The target was a response regulator from Burkholderia glumae, possibly just one domain of it.

Target sequence: MNGQRTWICSGRKFSRAAARPVKVLVVDDDSDSADVAVIYLALMGIEARANKSSRETLAEFRLFAPDVVLLDINMPDLNGFDVARWLRGSTPAQNTVIVAYTCEAWEEIEACAVDAGFDGYFQKASEPALLVRFLKGYEKAGSVDER

Starting minibinder: MKKKVLSKEEIEELLEKAARAIKRALRRSHSDGGNDPRKRERASPRGRQIIRFYYAIREKLQKLKQ

A model of the two together, with the target as the first chain:
């Protein structure tokens, strides 16, 4: 047991035009959990949207075109591993960062998360300010600097 | 200027939305967590996440009211 609250599992980065905010899609069947995250992210200057239906994730993803997906693991119907695989099978998701956003301990999900194509892990009970710094760490250097 | 101009009404709406999320989380933690904040913090990881975000939201909004 290590007590780590975050992990980076890949080298994937996102880029965006300098003028727009970072866009984050929060996928979590618990709407209260998603809502507080979305409100906080918005207050920190991130454009965030909640989606509580694992089955509708791809449709929301296509409409919103997020830079990052915060994806809960324990969801009914399709779990977070299924959703991540589904997104990775979609061409638009090549440059989208997918982060496991869950109460599960990393050591319990690591193998499945890496296999499903997650780029990182953020434990839900961690400090909210850490989330903002963690997500911004996935932005490709230079894409904003060129402005 | 700071980040953005939130009206007093917008600040209250965000606080109300976050407060409703906490109320719902407390109801789901009923027998174990009750209304004791320390017991709720210990009893449910999801409850802890919601509570941490609520206080972070409240702190941020209070600074914006200044």

All structures and effects on binding described here are computational calls, based on how a structure prediction model judged the interface, and none was measured.

The first variant combined I50R, R52Q and K60R, and predicted binding was greatly reduced. In the starting template, all three sat on the binder's second helix. I50 lay against target D32, S33 and V36, and K60 against L43 and M44. R52 touched target A125 and P128, hydrogen-bonded to the A125 backbone and formed a salt bridge with E127. The variant could not be placed reliably on the target. Forcing a long, charged arginine into the isoleucine's place was a plausible cause, though the mutations were not separated.

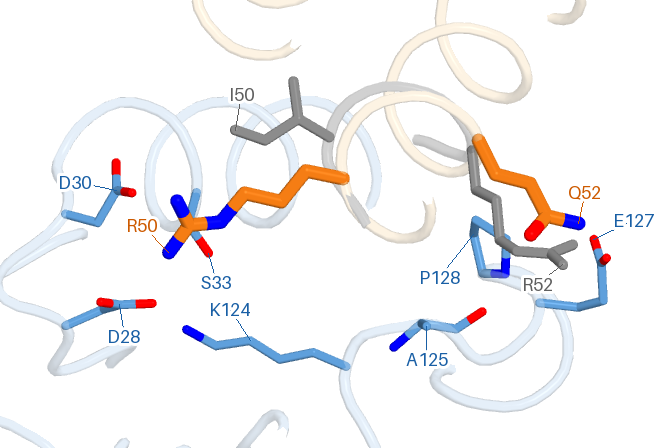
I50R and R52Q laid onto the template's pose, with old side chains gray, new ones orange and target residues, including D30, S33, A125 and E127, blue. The close-ups each come from a single predicted structure, whose polar contacts are dashed; some don't hold up in repeat predictions, and the text doesn't count them.

R28E, on the first helix, left predicted binding essentially unchanged. R28 had paired with target D30, whereas the glutamate found no stable partner. Binder R46 picked up a salt bridge to target D32, which may have compensated. The template kept R28.

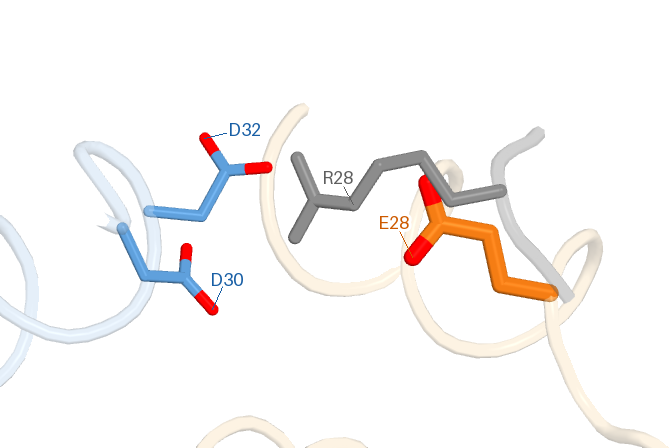
R28E with target D30 and D32.

With L14F, A21L and K60H, the design ranked lower. F14 reached target L43 as well as I39, L21 spread from D32 onto D35 and V36, and H60 kept the lysine's partners. Binder I57, however, came away from target V36. The extra bulk on the first helix may have disturbed how the second one sat.

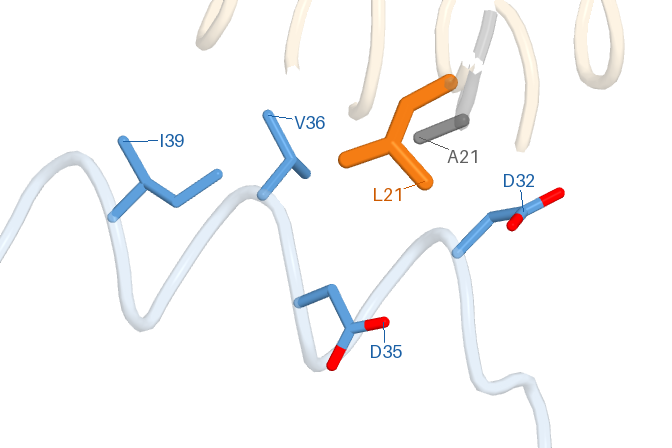
A21L with target D32, D35, V36 and I39.

Predicted affinity fell with K3Y, R48I and F53N, and the model found no convincing binding mode. K3, in a loop, had no persistent contact, and R48 only grazed target A125. F53 had filled a largely hydrophobic pocket formed by target V36, A37, Y40, P128 and L131. A small, polar asparagine is a poor substitute for that ring, making it the likeliest culprit.

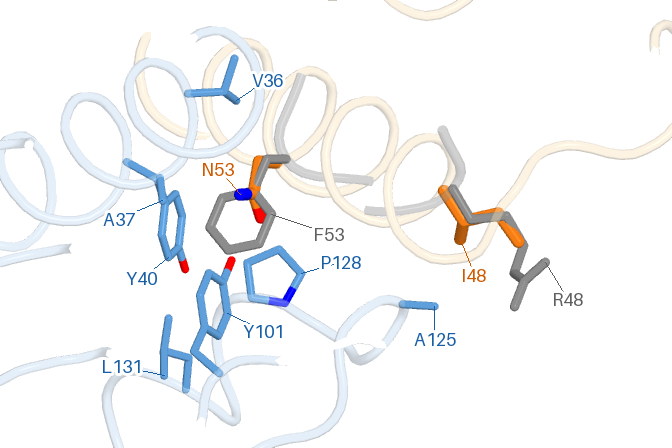
F53N and R48I with target V36, A37, Y40, A125, P128 and L131.

A18V, Q49V and I57L together reduced predicted binding. V18 gained packing on target V36, but L57 kept only I39 and Y40, letting go of V36 and L43. Q49 had hydrogen-bonded to target S33 and Y101, and valine, with no polar group, simply rested on K124 and A125. Either loss could have outweighed the gain.

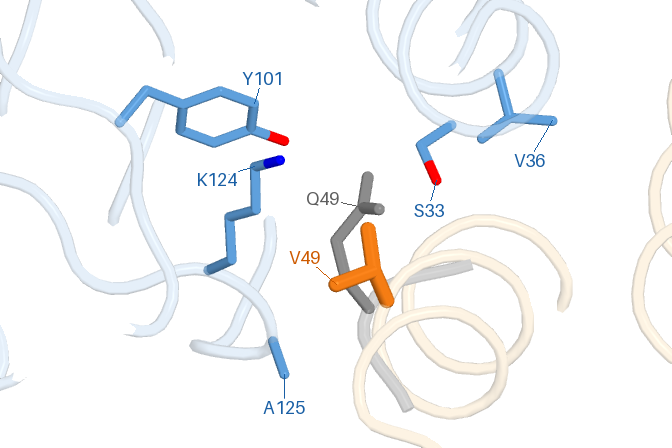
Q49V with target S33, V36, Y101, K124 and A125.

The variant carrying K3R, S44R and R52L ranked level with the template and was not retained. Positions 3 and 44 made no lasting contact before or after. L52 still covered target A125 and P128, but gave up the backbone hydrogen bond and the salt bridge to E127, hinting that those polar links were dispensable.

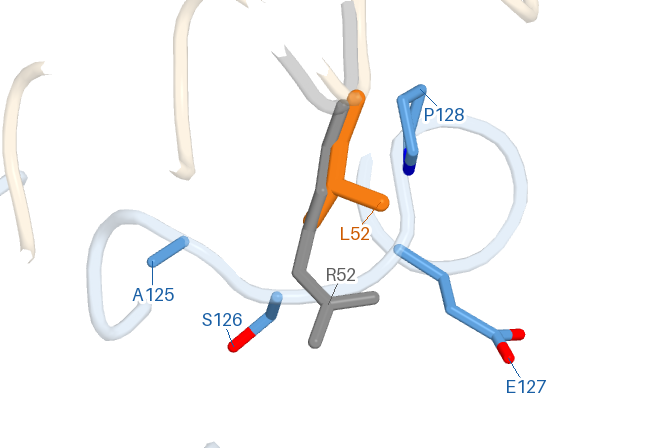
R52L with target A125, S126, E127 and P128.

Q49N improved predicted binding and became the template. Shorter by one methylene, the asparagine kept hydrogen bonds to target S33 and Y101 and still lay against K124. It traded the glutamine's bond to the S33 backbone for one to the A125 backbone, and packed on A125 instead of S33. Binder R46 also no longer sat close to the like charge of target K124. The shorter amide probably fitted this polar site better, with less flexibility to lose on binding.

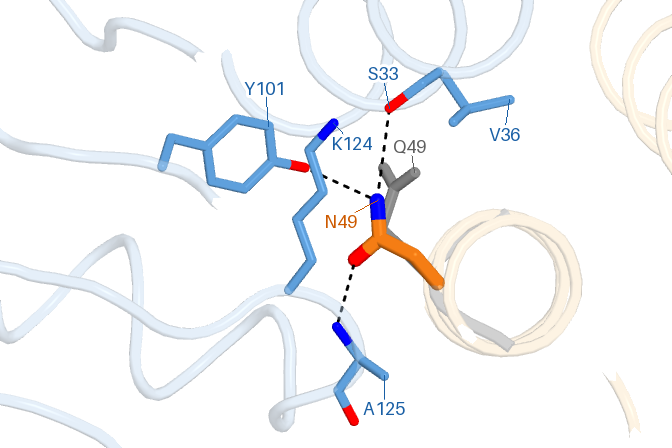
Q49N with target S33, V36, Y101, K124 and A125.

N49W, R52F and I57V sent predicted affinity down sharply, leaving no trustworthy pose. Tryptophan was probably too large for the site between target S33, Y101 and A125, and could not reproduce the amide's hydrogen bonds. The ring replacing R52 beside target P128 and the shorter side chain at 57 may have contributed.

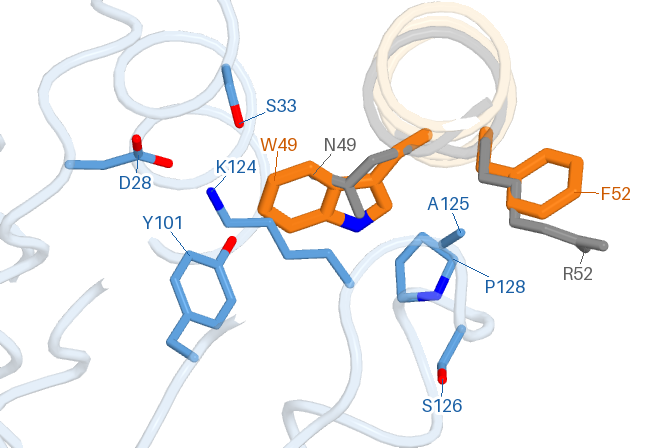
N49W and R52F with target S33, Y101, K124, A125 and P128.

Reversing a charge with R46E made no appreciable difference to the ranking, and the template stood. R46 had formed a salt bridge with target D30. E46 paired with K124 instead and packed against it and C103, but lay near the acidic D28, D30 and D72. Binder N49 also lost its bond to target S33. In this patch of mixed charge, gains and penalties seemed to cancel.

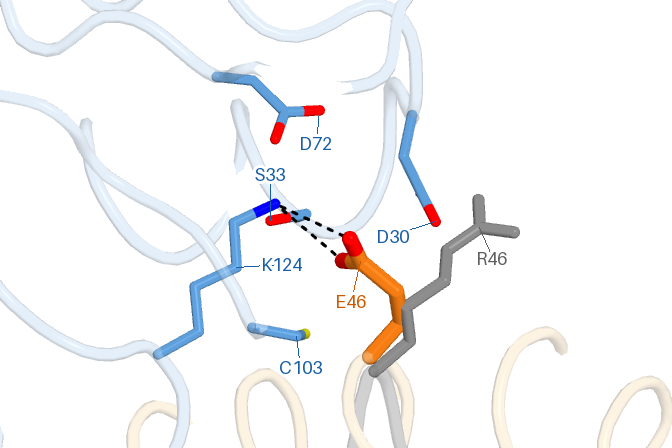
R46E with target D30, S33, D72, C103 and K124.

R28D, R46P and L61F produced a design that ranked lower. Both salt bridges to target D30 disappeared, P46 merely brushed C103, and F61 did not maintain the leucine's contact with L43. A new pairing of binder K17 with target D35 was evidently not enough. Each arginine had been replaceable alone, so losing both, straining the helix with proline or adding the ring at 61 could have been responsible.

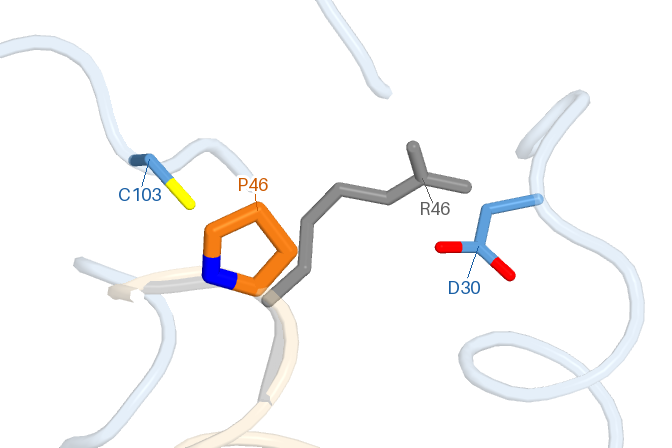
R46P with target D30 and C103.

Predicted affinity rose with K17I, P45I and L61V, and all three entered the template. I17 lay on target I39 as the lysine had, now offering a wholly nonpolar partner. I45 extended the proline's packing on target C103 to K124, and V61 stayed on L43. Binder N49 lost its hydrogen bond to target S33. Better hydrophobic matching was a reasonable explanation for the rise, but no single mutation could be credited.

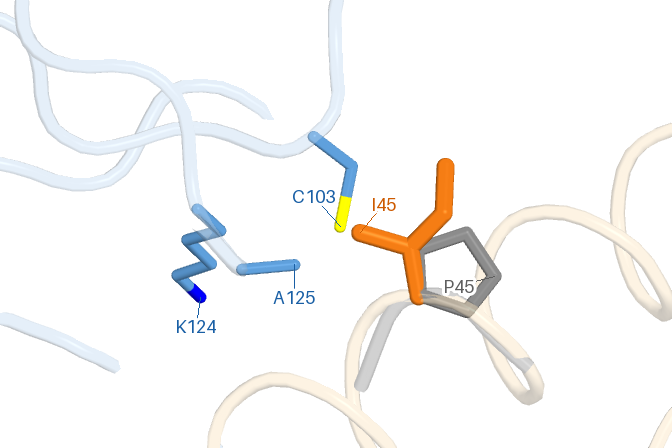
P45I with target C103, K124 and A125.

A18I, R48S and K60L lowered predicted binding. I18 pressed on target V36 and I39, which the alanine had only skimmed, and L60 added Y40 to L43 and M44. Position 48 remained marginal. Meanwhile binder I17 lost target I39, F53 lost L131 and I57 lost V36, so the new packing apparently came at the expense of established contacts.

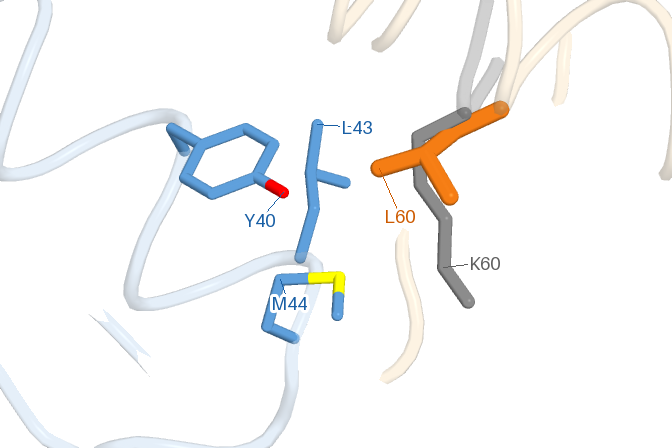
K60L with target Y40, L43 and M44.

On its own, R52L left predicted affinity about where it was. Leucine again preserved the packing on target A125 and P128 without the arginine's polar bonds, suggesting that covering those residues was this position's main job. R52 stayed in the template.

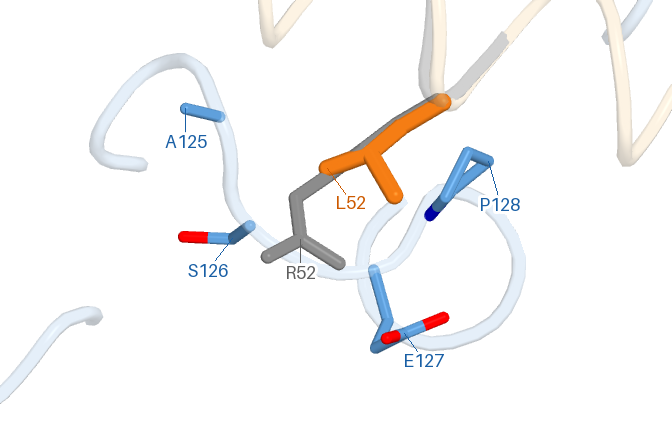
R52L with target A125, S126, E127 and P128.

The single mutation I57F ranked below the template. Isoleucine had nestled among V36, I39, Y40 and L43 along a target helix, while phenylalanine touched only I39 and L43. The site appeared to select for shape, with a flat ring unable to follow the surface as the branched chain did.

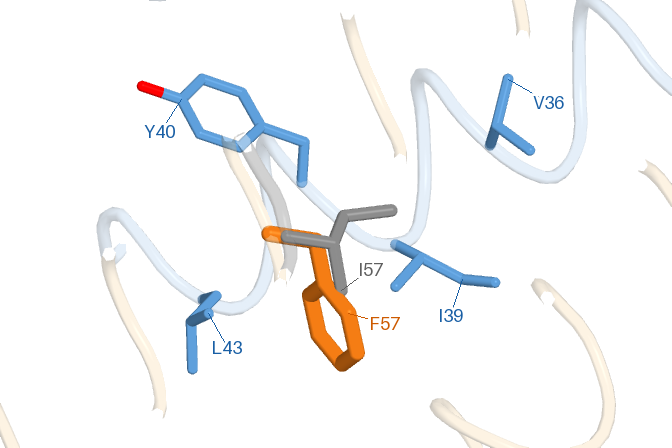
I57F with target V36, I39, Y40 and L43.

Predicted binding was reduced by L14F, N49A and I57V. F14 met only target I39, just as leucine had. A49 remained against target K124 and A125 but could not supply the hydrogen bonds to Y101 and the A125 backbone, and V57 fell short of V36. The trimming at 49 and 57 probably cost more than binder R42 gained by settling on target C103.

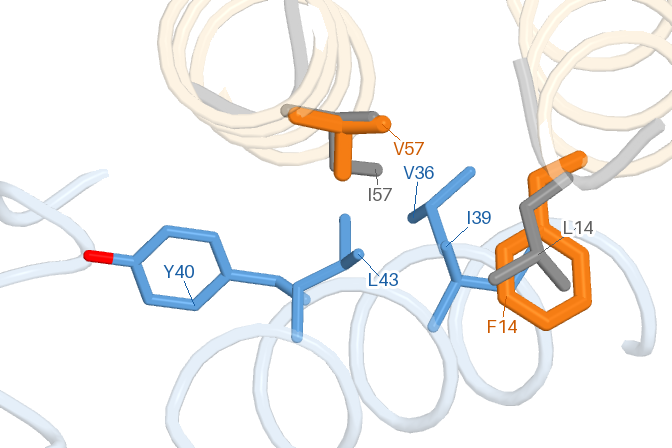
I57V and L14F with target V36, I39, Y40 and L43.

R38M had no clear effect on predicted binding and was not carried forward. R38, on the second helix, had formed a salt bridge with E104 in a target loop, and methionine made no consistent contact. That ion pair seemed to be worth little, as is common where water competes for the charges.

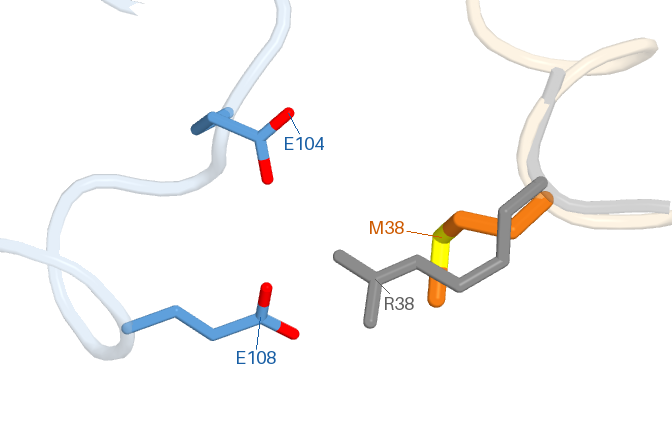
R38M with target E104 and E108.

I11L, R27Q and R46E together ranked higher and became the template. On the first helix, L11 came just within reach of target L43, and position 27 remained off the interface. E46 again exchanged the salt bridge with target D30 for one with K124 and packed on C103 and K124, with D28 and D30 still nearby but D72 no longer close. R46E alone had been neutral in an earlier template, so the gain may have depended on its new neighbor I45 or on the accompanying mutations. The contacts did not settle which.

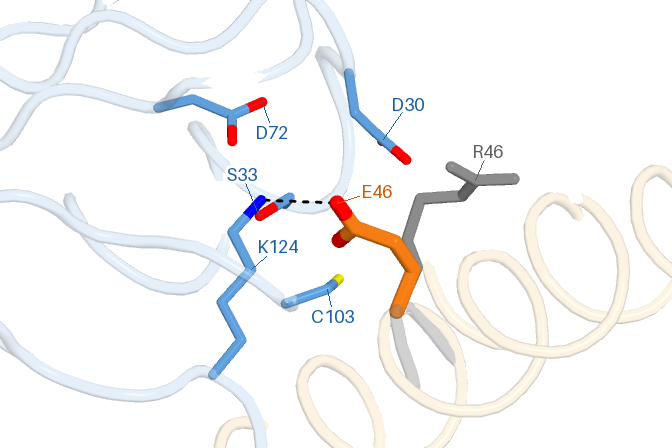
R46E with target D30, S33, D72, C103 and K124.

With K4P, predicted affinity held steady and the template was kept. Neither lysine nor proline engaged the target from this loop near the binder's N terminus.

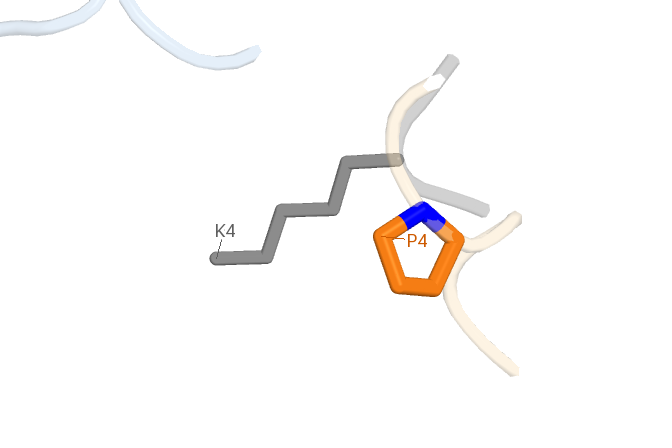
K4P, with no target residue close enough to be drawn.

H30D, R52L and K65L likewise left predicted binding unchanged and were not adopted. Binder positions 30 and 65 had no regular target partners in either form, and L52 once more kept the packing on target A125 and P128 while shedding the arginine's polar bonds.

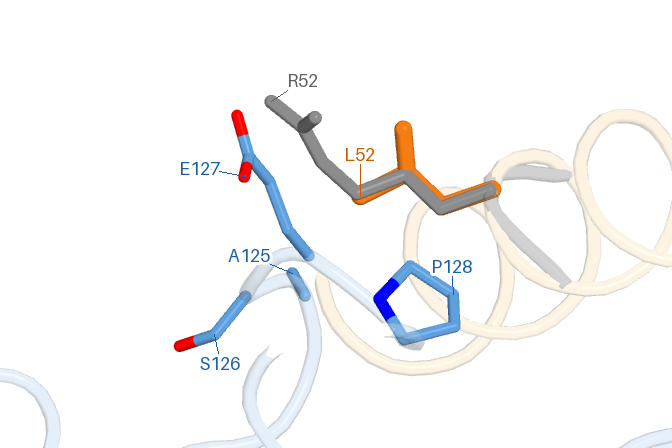
R52L with target A125, S126, E127 and P128.

The best design overall carried I11L, K17I, R27Q, P45I, R46E, Q49N and L61V. It ranked far above the starting design, with a confidently predicted interface.

Final sequence: MKKKVLSKEELEELLEIAARAIKRALQRSHSDGGNDPRKRERASIEGRNIIRFYYAIREKVQKLKQ

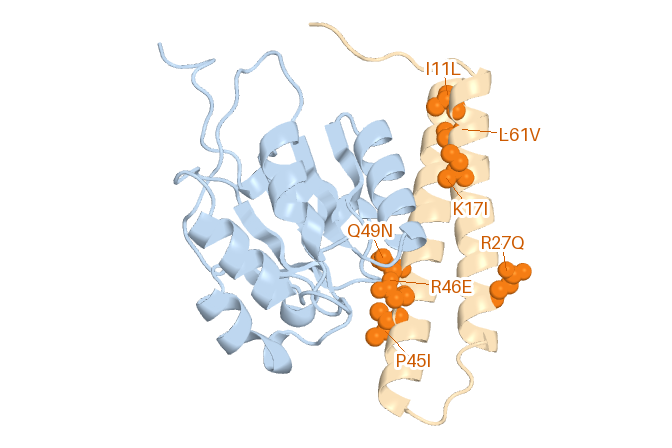
The final complex, with the target pale blue, the binder pale orange and the side chains that differ from the start as orange spheres.

For this target, the predictions favored a closely fitted hydrophobic core on the binder's second helix: F53 in the pocket between target V36, Y40, P128 and L131, I50 beside V36, and I57 spanning V36 to L43. Binder L14, I17 and K60 flanked it along target I39, L43 and M44. Position 49 did best with a short amide bonding to target Y101 and the A125 backbone. Beside it, I45 and E46 covered target C103 and K124, though each was adopted only in combination with other mutations. Position 52 accepted either arginine or leucine over target A125 and P128.

The salt bridges from binder R28, R38 and R52 were individually expendable in the predictions, and the one from R24 to target D32 went untested. The clearest thing to avoid was a ring at 57, and every variant that lost the contact between that position and target V36 ranked lower. Combinations that put charge at 50, a polar residue at 53, a nonpolar residue at 49, proline at 46 or extra bulk at 14, 18 or 21 were also disfavored.